# Editing an antibody Fv against an S4 domain protein

The target is an RNA-binding S4 domain-containing protein from Acetobacteraceae.

Target sequence: MTLFPLSSALCRLGLAGSPQEAQALIRLELVRIDGDRATASASVGYGVTISLRNGPSAVVSRQAMGVR

Starting Fv, with heavy (H:) and light (L:) chains each numbered sequentially: VH: EVQLVESGGGVVQPGGSLRLSCAASGFTIRNSFMHWVRQAPGKGLEWVSVILPRVDVAYYADSVKGRFSISRDDSKNSLYLQMNSLRTEDTALYYCAKFELTGPDDDDPSPYYNQVWGQGTTVTVSS VL: QSVLTQPPSASGTPGQRVTISCSGSSSNTGSYGINWYQQLPGTAPKLLIYSNSKRPSGVPDRFSGSKSGTSASLAISGLQSEDEADYYCAATDDNLRQVFGGGTKLTVL

This is the structural model for those sequences.
Amino acid sequence: MTLFPLSSALCRLGLAGSPQEAQALIRLELVRIDGDRATASASVGYGVTISLRNGPSAVVSRQAMGVR
Amino acid sequence: EVQLVESGGGVVQPGGSLRLSCAASGFTIRNSFMHWVRQAPGKGLEWVSVILPRVDVAYYADSVKGRFSISRDDSKNSLYLQMNSLRTEDTALYYCAKFELTGPDDDDPSPYYNQVWGQGTTVTVSS
Amino acid sequence: QSVLTQPPSASGTPGQRVTISCSGSSSNTGSYGINWYQQLPGTAPKLLIYSNSKRPSGVPDRFSGSKSGTSASLAISGLQSEDEADYYCAATDDNLRQVFGGGTKLTVL
Repeated sequence: MTLFPLSSALCRLGLAGSPQEAQALIRLELVRIDGDRATASASVGYGVTISLRNGPSAVVSRQAMGVR
Repeated sequence: EVQLVESGGGVVQPGGSLRLSCAASGFTIRNSFMHWVRQAPGKGLEWVSVILPRVDVAYYADSVKGRFSISRDDSKNSLYLQMNSLRTEDTALYYCAKFELTGPDDDDPSPYYNQVWGQGTTVTVSS
Repeated sequence: QSVLTQPPSASGTPGQRVTISCSGSSSNTGSYGINWYQQLPGTAPKLLIYSNSKRPSGVPDRFSGSKSGTSASLAISGLQSEDEADYYCAATDDNLRQVFGGGTKLTVL
């Protein structure tokens, strides 16, 4: 089962512009994983939806993560 | 080529309202941390507000919370500050600024780690 | 709104090394490091130092920054008359707010 750290997934999906931004979004509780509150240590696999409060969302997919 | 130009300052009476504008060129404001910072005559810098990239989430200094509202219009690449219930202590030069969120442990950011400041627009609140 | 503490003034003679201190707390200095700004009269602030000790392109290496705990220092070596300005330290707290110092007026004697 392939898992990505949440901060890495945020950056690779274009939901955050840097690791510092990703960590700030998580700390400020602006990130949801399939609608649930996320923690800084969270990891995500393919098929989950990551969303930003009042912002965009993306599904963790092989294409979106740039995996072939 | 990266530039911020503020406008909309003026003279108002206490209790009045103004809307400041900040036009950005050379970068996309939606992807940036955009700030307002003010400086009263003869005084230091005071942070006012930030709007976060890609989300409609903003934070405010306690001195302006509930009275000021930051927003952006992505189609015009512009930042705004709506100022209501103005007080004499809001008199200042208002800067629009682009800051980056970095830390000492980051890889070397490019030599283009550039904050961008406008030249400011003056707000005077007097009776 | 919390502030960082700086001395209100500093002075030196041309060629001298001067330092300007900046004191904060863990709650207002955050994890993003300390920035330093120079503000010449009638101009917007100019970034001199970011992330405690890094210099943007175009800033001479006679400007240096350091941080220990929640205290930071800007050092200016080879002081020149054009260095007469106001200097501000700043931090980004954990709520992404900017926290400025009160500023230090540097006089070159």

All structures and outcomes here are computed predictions, plausible but unverified by measurement.

## CDR-H3 and the helix around target Gln20

What happens when H:p.Gly103Ala adds a methyl group to CDR-H3?

The variant scores above the starting design and becomes the template, the design on which further edits are made. Like the glycine, H:Ala103 only grazes target Gln20, but elsewhere H:Pro53 now rests against target Glu21. Alanine allows fewer backbone conformations, so it may help by steadying the loop.

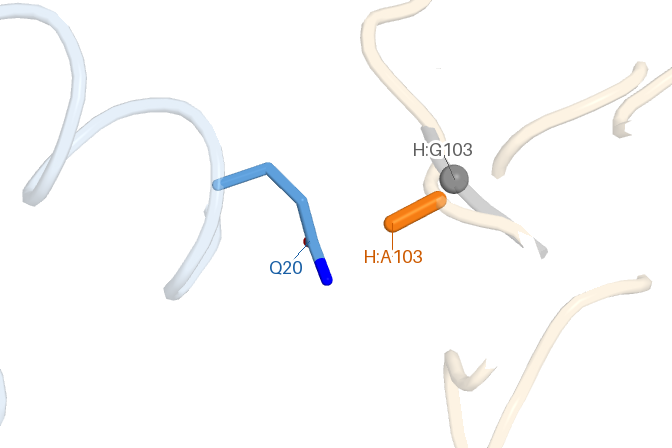
H:p.Gly103Ala beside target Gln20, with the old side chain in gray, the new one in orange and the target in blue. Throughout, dashed lines are the polar contacts of just the one model drawn; the text goes by what most predictions agree on, which may be fewer bonds.

How does H:p.Leu101Phe/L:p.Tyr32Lys fare, changing CDR-H3 and CDR-L1 together?

It comes out far behind in the prediction, and the template stays. In the template, H:Leu101 lies against target Gln20 and L:Tyr32 hydrogen-bonds to target Arg27. The variant cannot be placed reliably, so its contacts are unknown. Lysine could repel the arginine and phenylalanine could crowd the helix, but this trial cannot separate their effects.

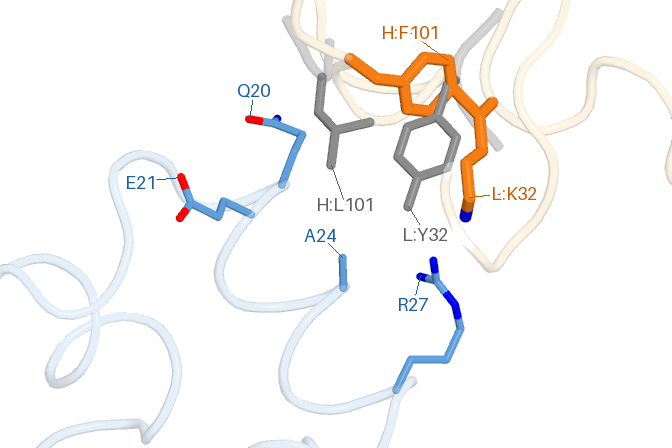
H:p.Leu101Phe/L:p.Tyr32Lys overlaid on the template's pose, near target Gln20, Glu21, Ala24 and Arg27.

What does H:p.Leu101Phe do alone?

It scores far below the template and is dropped. Leucine's contact with target Gln20 again gives way to an uncertain placement. Phenylalanine is thus enough to cause a large loss, perhaps because its rigid ring fits poorly against the helix. The effect of L:Lys32 remains unknown.

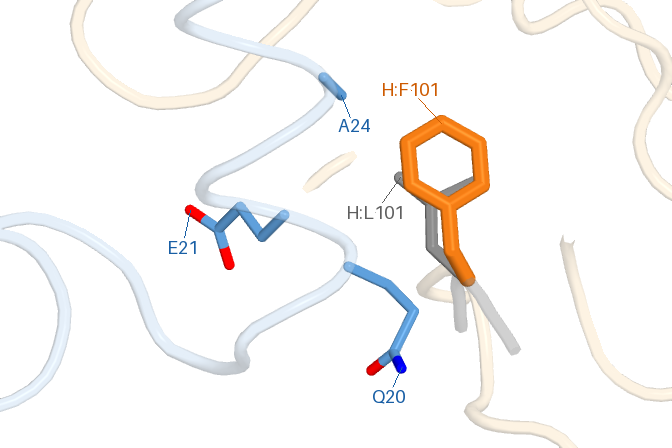
H:p.Leu101Phe near target Gln20, Glu21 and Ala24.

And H:p.Leu101Met, which puts a flexible side chain there?

Methionine comes out behind, though by less than phenylalanine, so leucine stays. H:Met101 meets target Ala24, whereas leucine meets Gln20. Both side chains are hydrophobic and similar in size, which suggests that shape matters at this position.

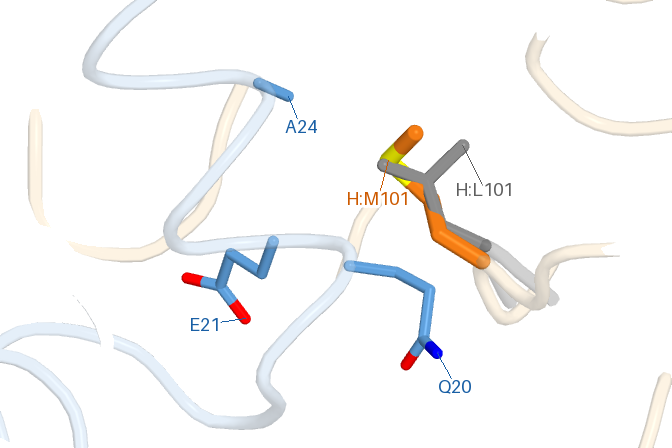
H:p.Leu101Met with target Gln20, Glu21 and Ala24.

## The loops along the target helix

Where does L:p.Asn95Tyr, in CDR-L3, leave the design?

It comes out ahead in the prediction and becomes the template. The small, polar asparagine hardly reaches target Leu28, while tyrosine packs against it. Next door, L:Leu96 gains contact with target Ala24, although H:Pro53 loses Glu21. Covering a hydrophobic leucine with an aromatic ring is a plausible source of the gain.

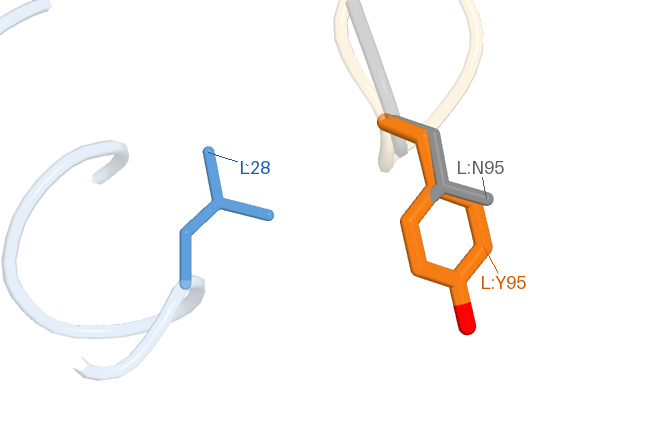
L:p.Asn95Tyr beside target Leu28.

What follows from H:p.Asp56Ala/H:p.Leu101Tyr, in CDR-H2 and CDR-H3?

The pair scores far below the template, and neither edit is kept. Beforehand, H:Asp56 makes a backbone-to-backbone hydrogen bond with target Asn54 and H:Leu101 touches target Gln20. Afterward there is no dependable arrangement to inspect. The loss echoes that with phenylalanine at H:101, but the alanine may also contribute.

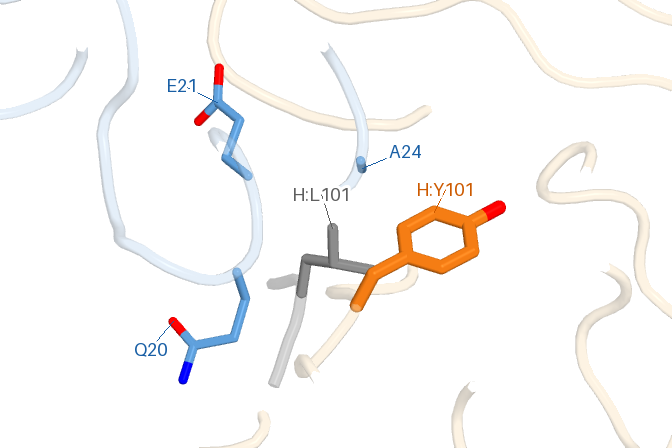
The H:p.Leu101Tyr edit near target Gln20, Glu21 and Ala24.

How does H:p.Phe33Leu/L:p.Asp94Tyr compare, removing a ring from CDR-H1 and adding one to CDR-L3?

This variant scores above the template, and both edits are carried forward. L:Tyr94 retains the hydrogen bond from its backbone to target Arg27, adds a bond to that arginine's backbone, and lies against Arg27 and Leu28. H:Leu33 gives up phenylalanine's contact with target Glu21 and finds no stable replacement. Elsewhere, H:Pro53 regains Glu21 and H:Tyr59 loses its packing against Leu28. The richer contacts at L:94 are a tempting explanation, but this trial isolates neither edit.

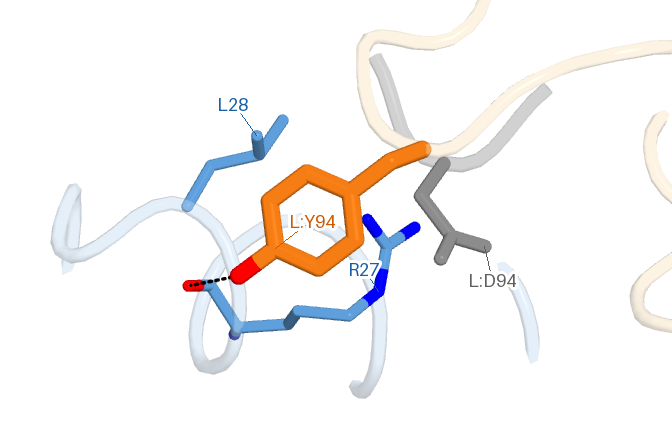
The L:p.Asp94Tyr edit beside target Arg27 and Leu28.

## The heavy chain's side of the interface

What is the effect of H:p.Tyr59Gln in CDR-H2?

The prediction puts it far behind, so tyrosine stays. Either residue only brushes target Leu28, which does little to explain the loss. The differences lie elsewhere: H:Arg54 parts from target Leu15 and Ala16, and L:Tyr94 from Leu28. The ring at H:59 may therefore support the loops around it.

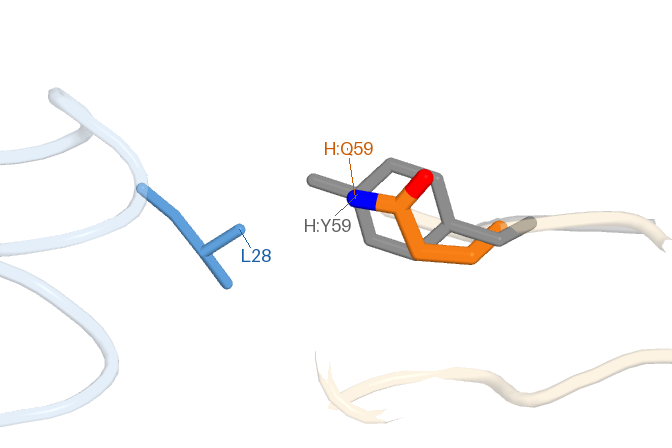
H:p.Tyr59Gln near target Leu28.

What about H:p.Asp56Phe/H:p.Leu101Ile?

Together these edits score far below the template and are discarded. H:Phe56 preserves the backbone hydrogen bond with target Asn54, and H:Ile101 keeps the contact with target Gln20 while adding Glu21. These contacts do not account for the loss, and either edit could be responsible.

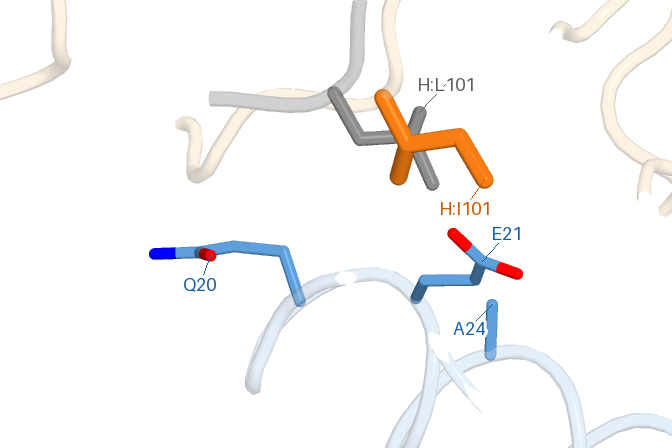
The H:p.Leu101Ile edit with target Gln20, Glu21 and Ala24.

How does the design respond to H:p.Tyr59Leu, an aliphatic replacement?

It comes out far behind, leaving the template as it is. Leucine lacks even tyrosine's glancing contact with target Leu28. Although L:Tyr32 picks up target Gln20, H:Arg54 again loses Leu15 and Ala16, and L:Tyr94 again loses Leu28. Since polar and hydrophobic replacements share these losses, tyrosine's particular shape or hydroxyl group probably helps organize the site.

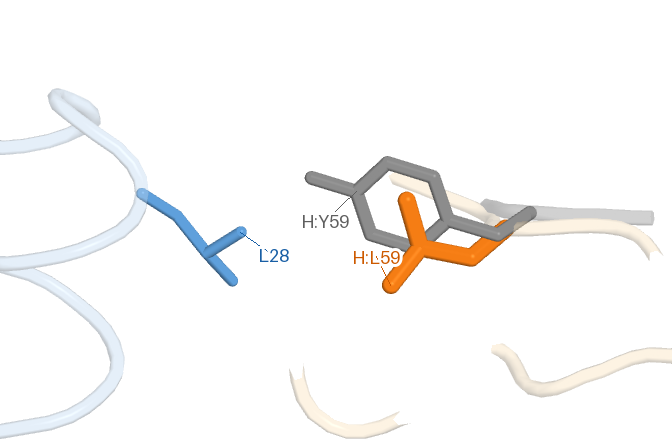
H:p.Tyr59Leu near target Leu28.

What comes of H:p.Ile29Leu in CDR-H1?

It scores about level with the template and is not adopted. Neither residue has a lasting contact with the target, and exchanging these hydrophobic isomers presumably leaves the loop much as it is.

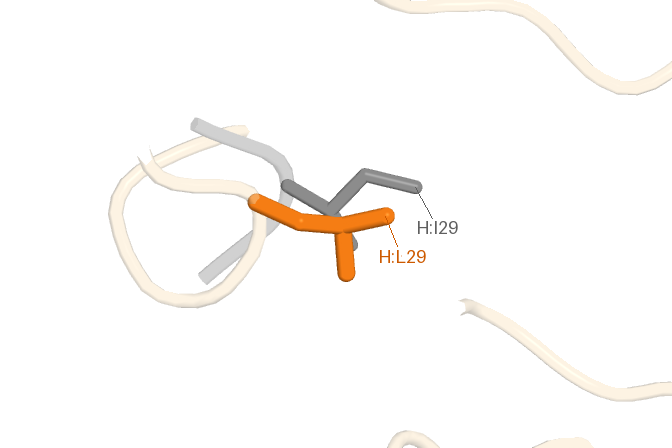
H:p.Ile29Leu, with no target residue near enough to draw.

## Around target Glu21, Arg27 and Asn54

What happens when L:p.Tyr94Thr shrinks this CDR-L3 side chain?

The prediction is about even, and the template keeps tyrosine. Threonine still packs against target Arg27 and bonds to it through its own backbone, but loses Leu28 and the bond to the arginine's backbone. Meanwhile H:Tyr59 recovers Leu28, and H:Arg54 loses target Ala16. The extra contacts of L:Tyr94 seem dispensable, possibly because H:Tyr59 covers the leucine instead.

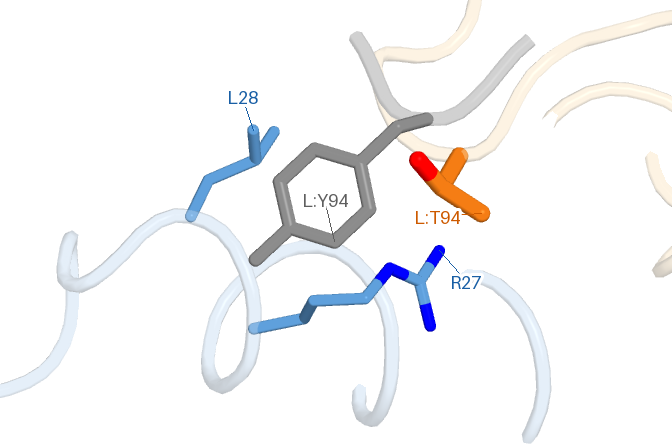
L:p.Tyr94Thr beside target Arg27 and Leu28.

How does H:p.Leu33Phe/L:p.Ser53Asn fare, restoring the CDR-H1 ring alongside an edit in CDR-L2?

It roughly ties with the template, so neither edit is taken up. H:Phe33 recovers the contact with target Glu21 that leucine lacks, and L:Leu96 gains target Leu28. Neither serine nor asparagine at L:53 engages the target steadily. Unless the edits offset each other, H:33 accepts either residue, hinting that the earlier paired gain owes more to replacing L:Asp94.

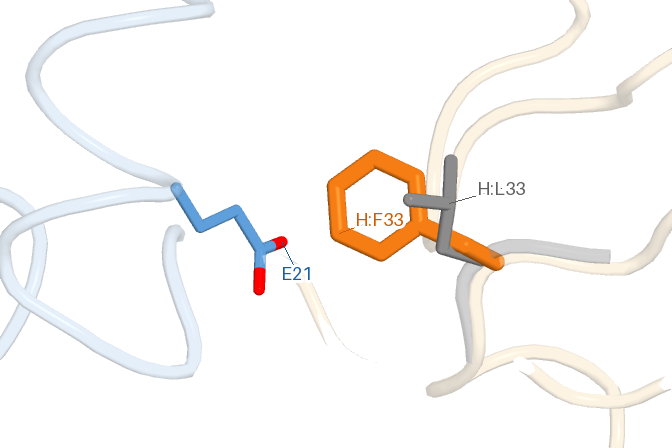
The H:p.Leu33Phe edit beside target Glu21.

Where does L:p.Tyr94Trp, with its larger ring system, leave the design?

Tryptophan comes out far behind in the prediction, and tyrosine remains. L:Tyr94 hydrogen-bonds to target Arg27 and rests against Arg27 and Leu28, whereas the variant's placement is too uncertain to assign contacts. Since the smaller threonine is tolerated, tryptophan may simply be too bulky for this spot.

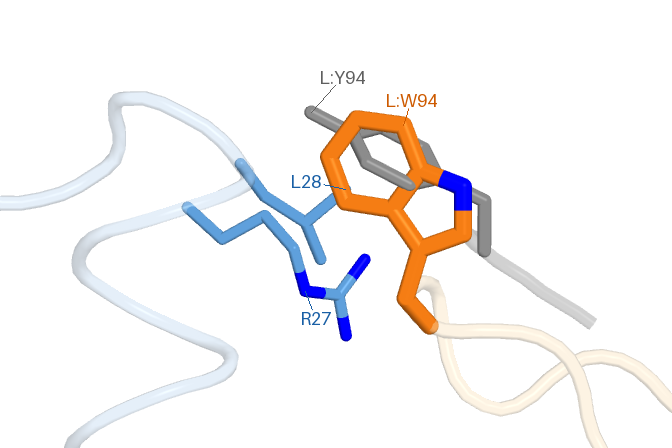
L:p.Tyr94Trp overlaid on the template's pose, beside target Arg27 and Leu28.

What does H:p.Asp56Gly do by removing a CDR-H2 side chain?

The variant scores far below the template, and aspartate stays. The backbone hydrogen bond with target Asn54 disappears, and glycine makes no consistent contact in its place. Since phenylalanine retains that bond, glycine's flexibility may be what lets the backbone slip away.

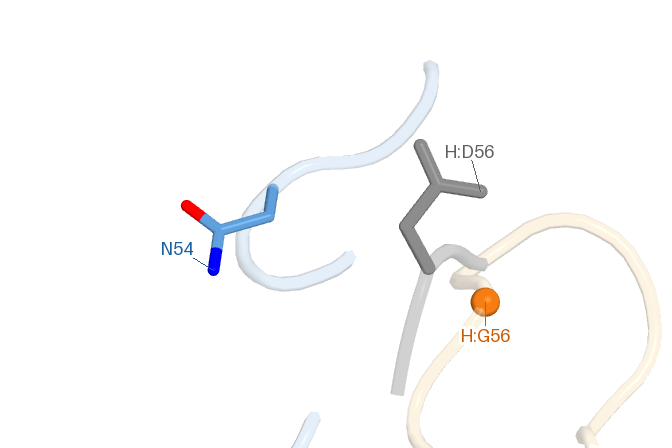
H:p.Asp56Gly near target Asn54.

## The whole interface

Which design comes out best overall?

It is the template carrying H:p.Phe33Leu/H:p.Gly103Ala/L:p.Asp94Tyr/L:p.Asn95Tyr. It scores far above the starting design, and its interface is predicted with moderate confidence.

Final Fv: VH: EVQLVESGGGVVQPGGSLRLSCAASGFTIRNSLMHWVRQAPGKGLEWVSVILPRVDVAYYADSVKGRFSISRDDSKNSLYLQMNSLRTEDTALYYCAKFELTAPDDDDPSPYYNQVWGQGTTVTVSS VL: QSVLTQPPSASGTPGQRVTISCSGSSSNTGSYGINWYQQLPGTAPKLLIYSNSKRPSGVPDRFSGSKSGTSASLAISGLQSEDEADYYCAATDYYLRQVFGGGTKLTVL

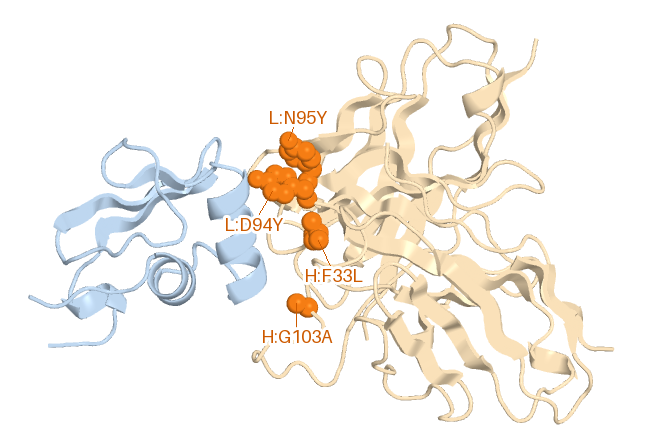
The final complex, with the target in pale blue, the binder in pale orange and the side chains that differ from the start as orange spheres.

What does this target want from a binder?

On the light chain, the predictions favor covering the target helix: tyrosine at L:95 against Leu28, with L:Leu96 on Ala24 and L:Tyr32 hydrogen-bonded to Arg27. At L:94, beside Arg27, tyrosine and threonine do about equally well, while tryptophan is best avoided.

In CDR-H3, they favor alanine over glycine at H:103, and leucine at H:101 against target Gln20. Methionine and especially phenylalanine fall behind at H:101; tyrosine and isoleucine appear only in pairs, both of which score far lower.

In CDR-H2, the modelled interface has H:Arg54 forming a salt bridge with target Glu21 and touching Leu15 and Ala16, while H:Pro53, H:Val55 and H:Val57 meet Glu21, Leu52 and Leu30, respectively. No trial varies those positions. Alongside them, the predictions favor aspartate over glycine at H:56, preserving the backbone bond to target Asn54, and tyrosine over glutamine or leucine at H:59, even though its direct contact with the target is slight.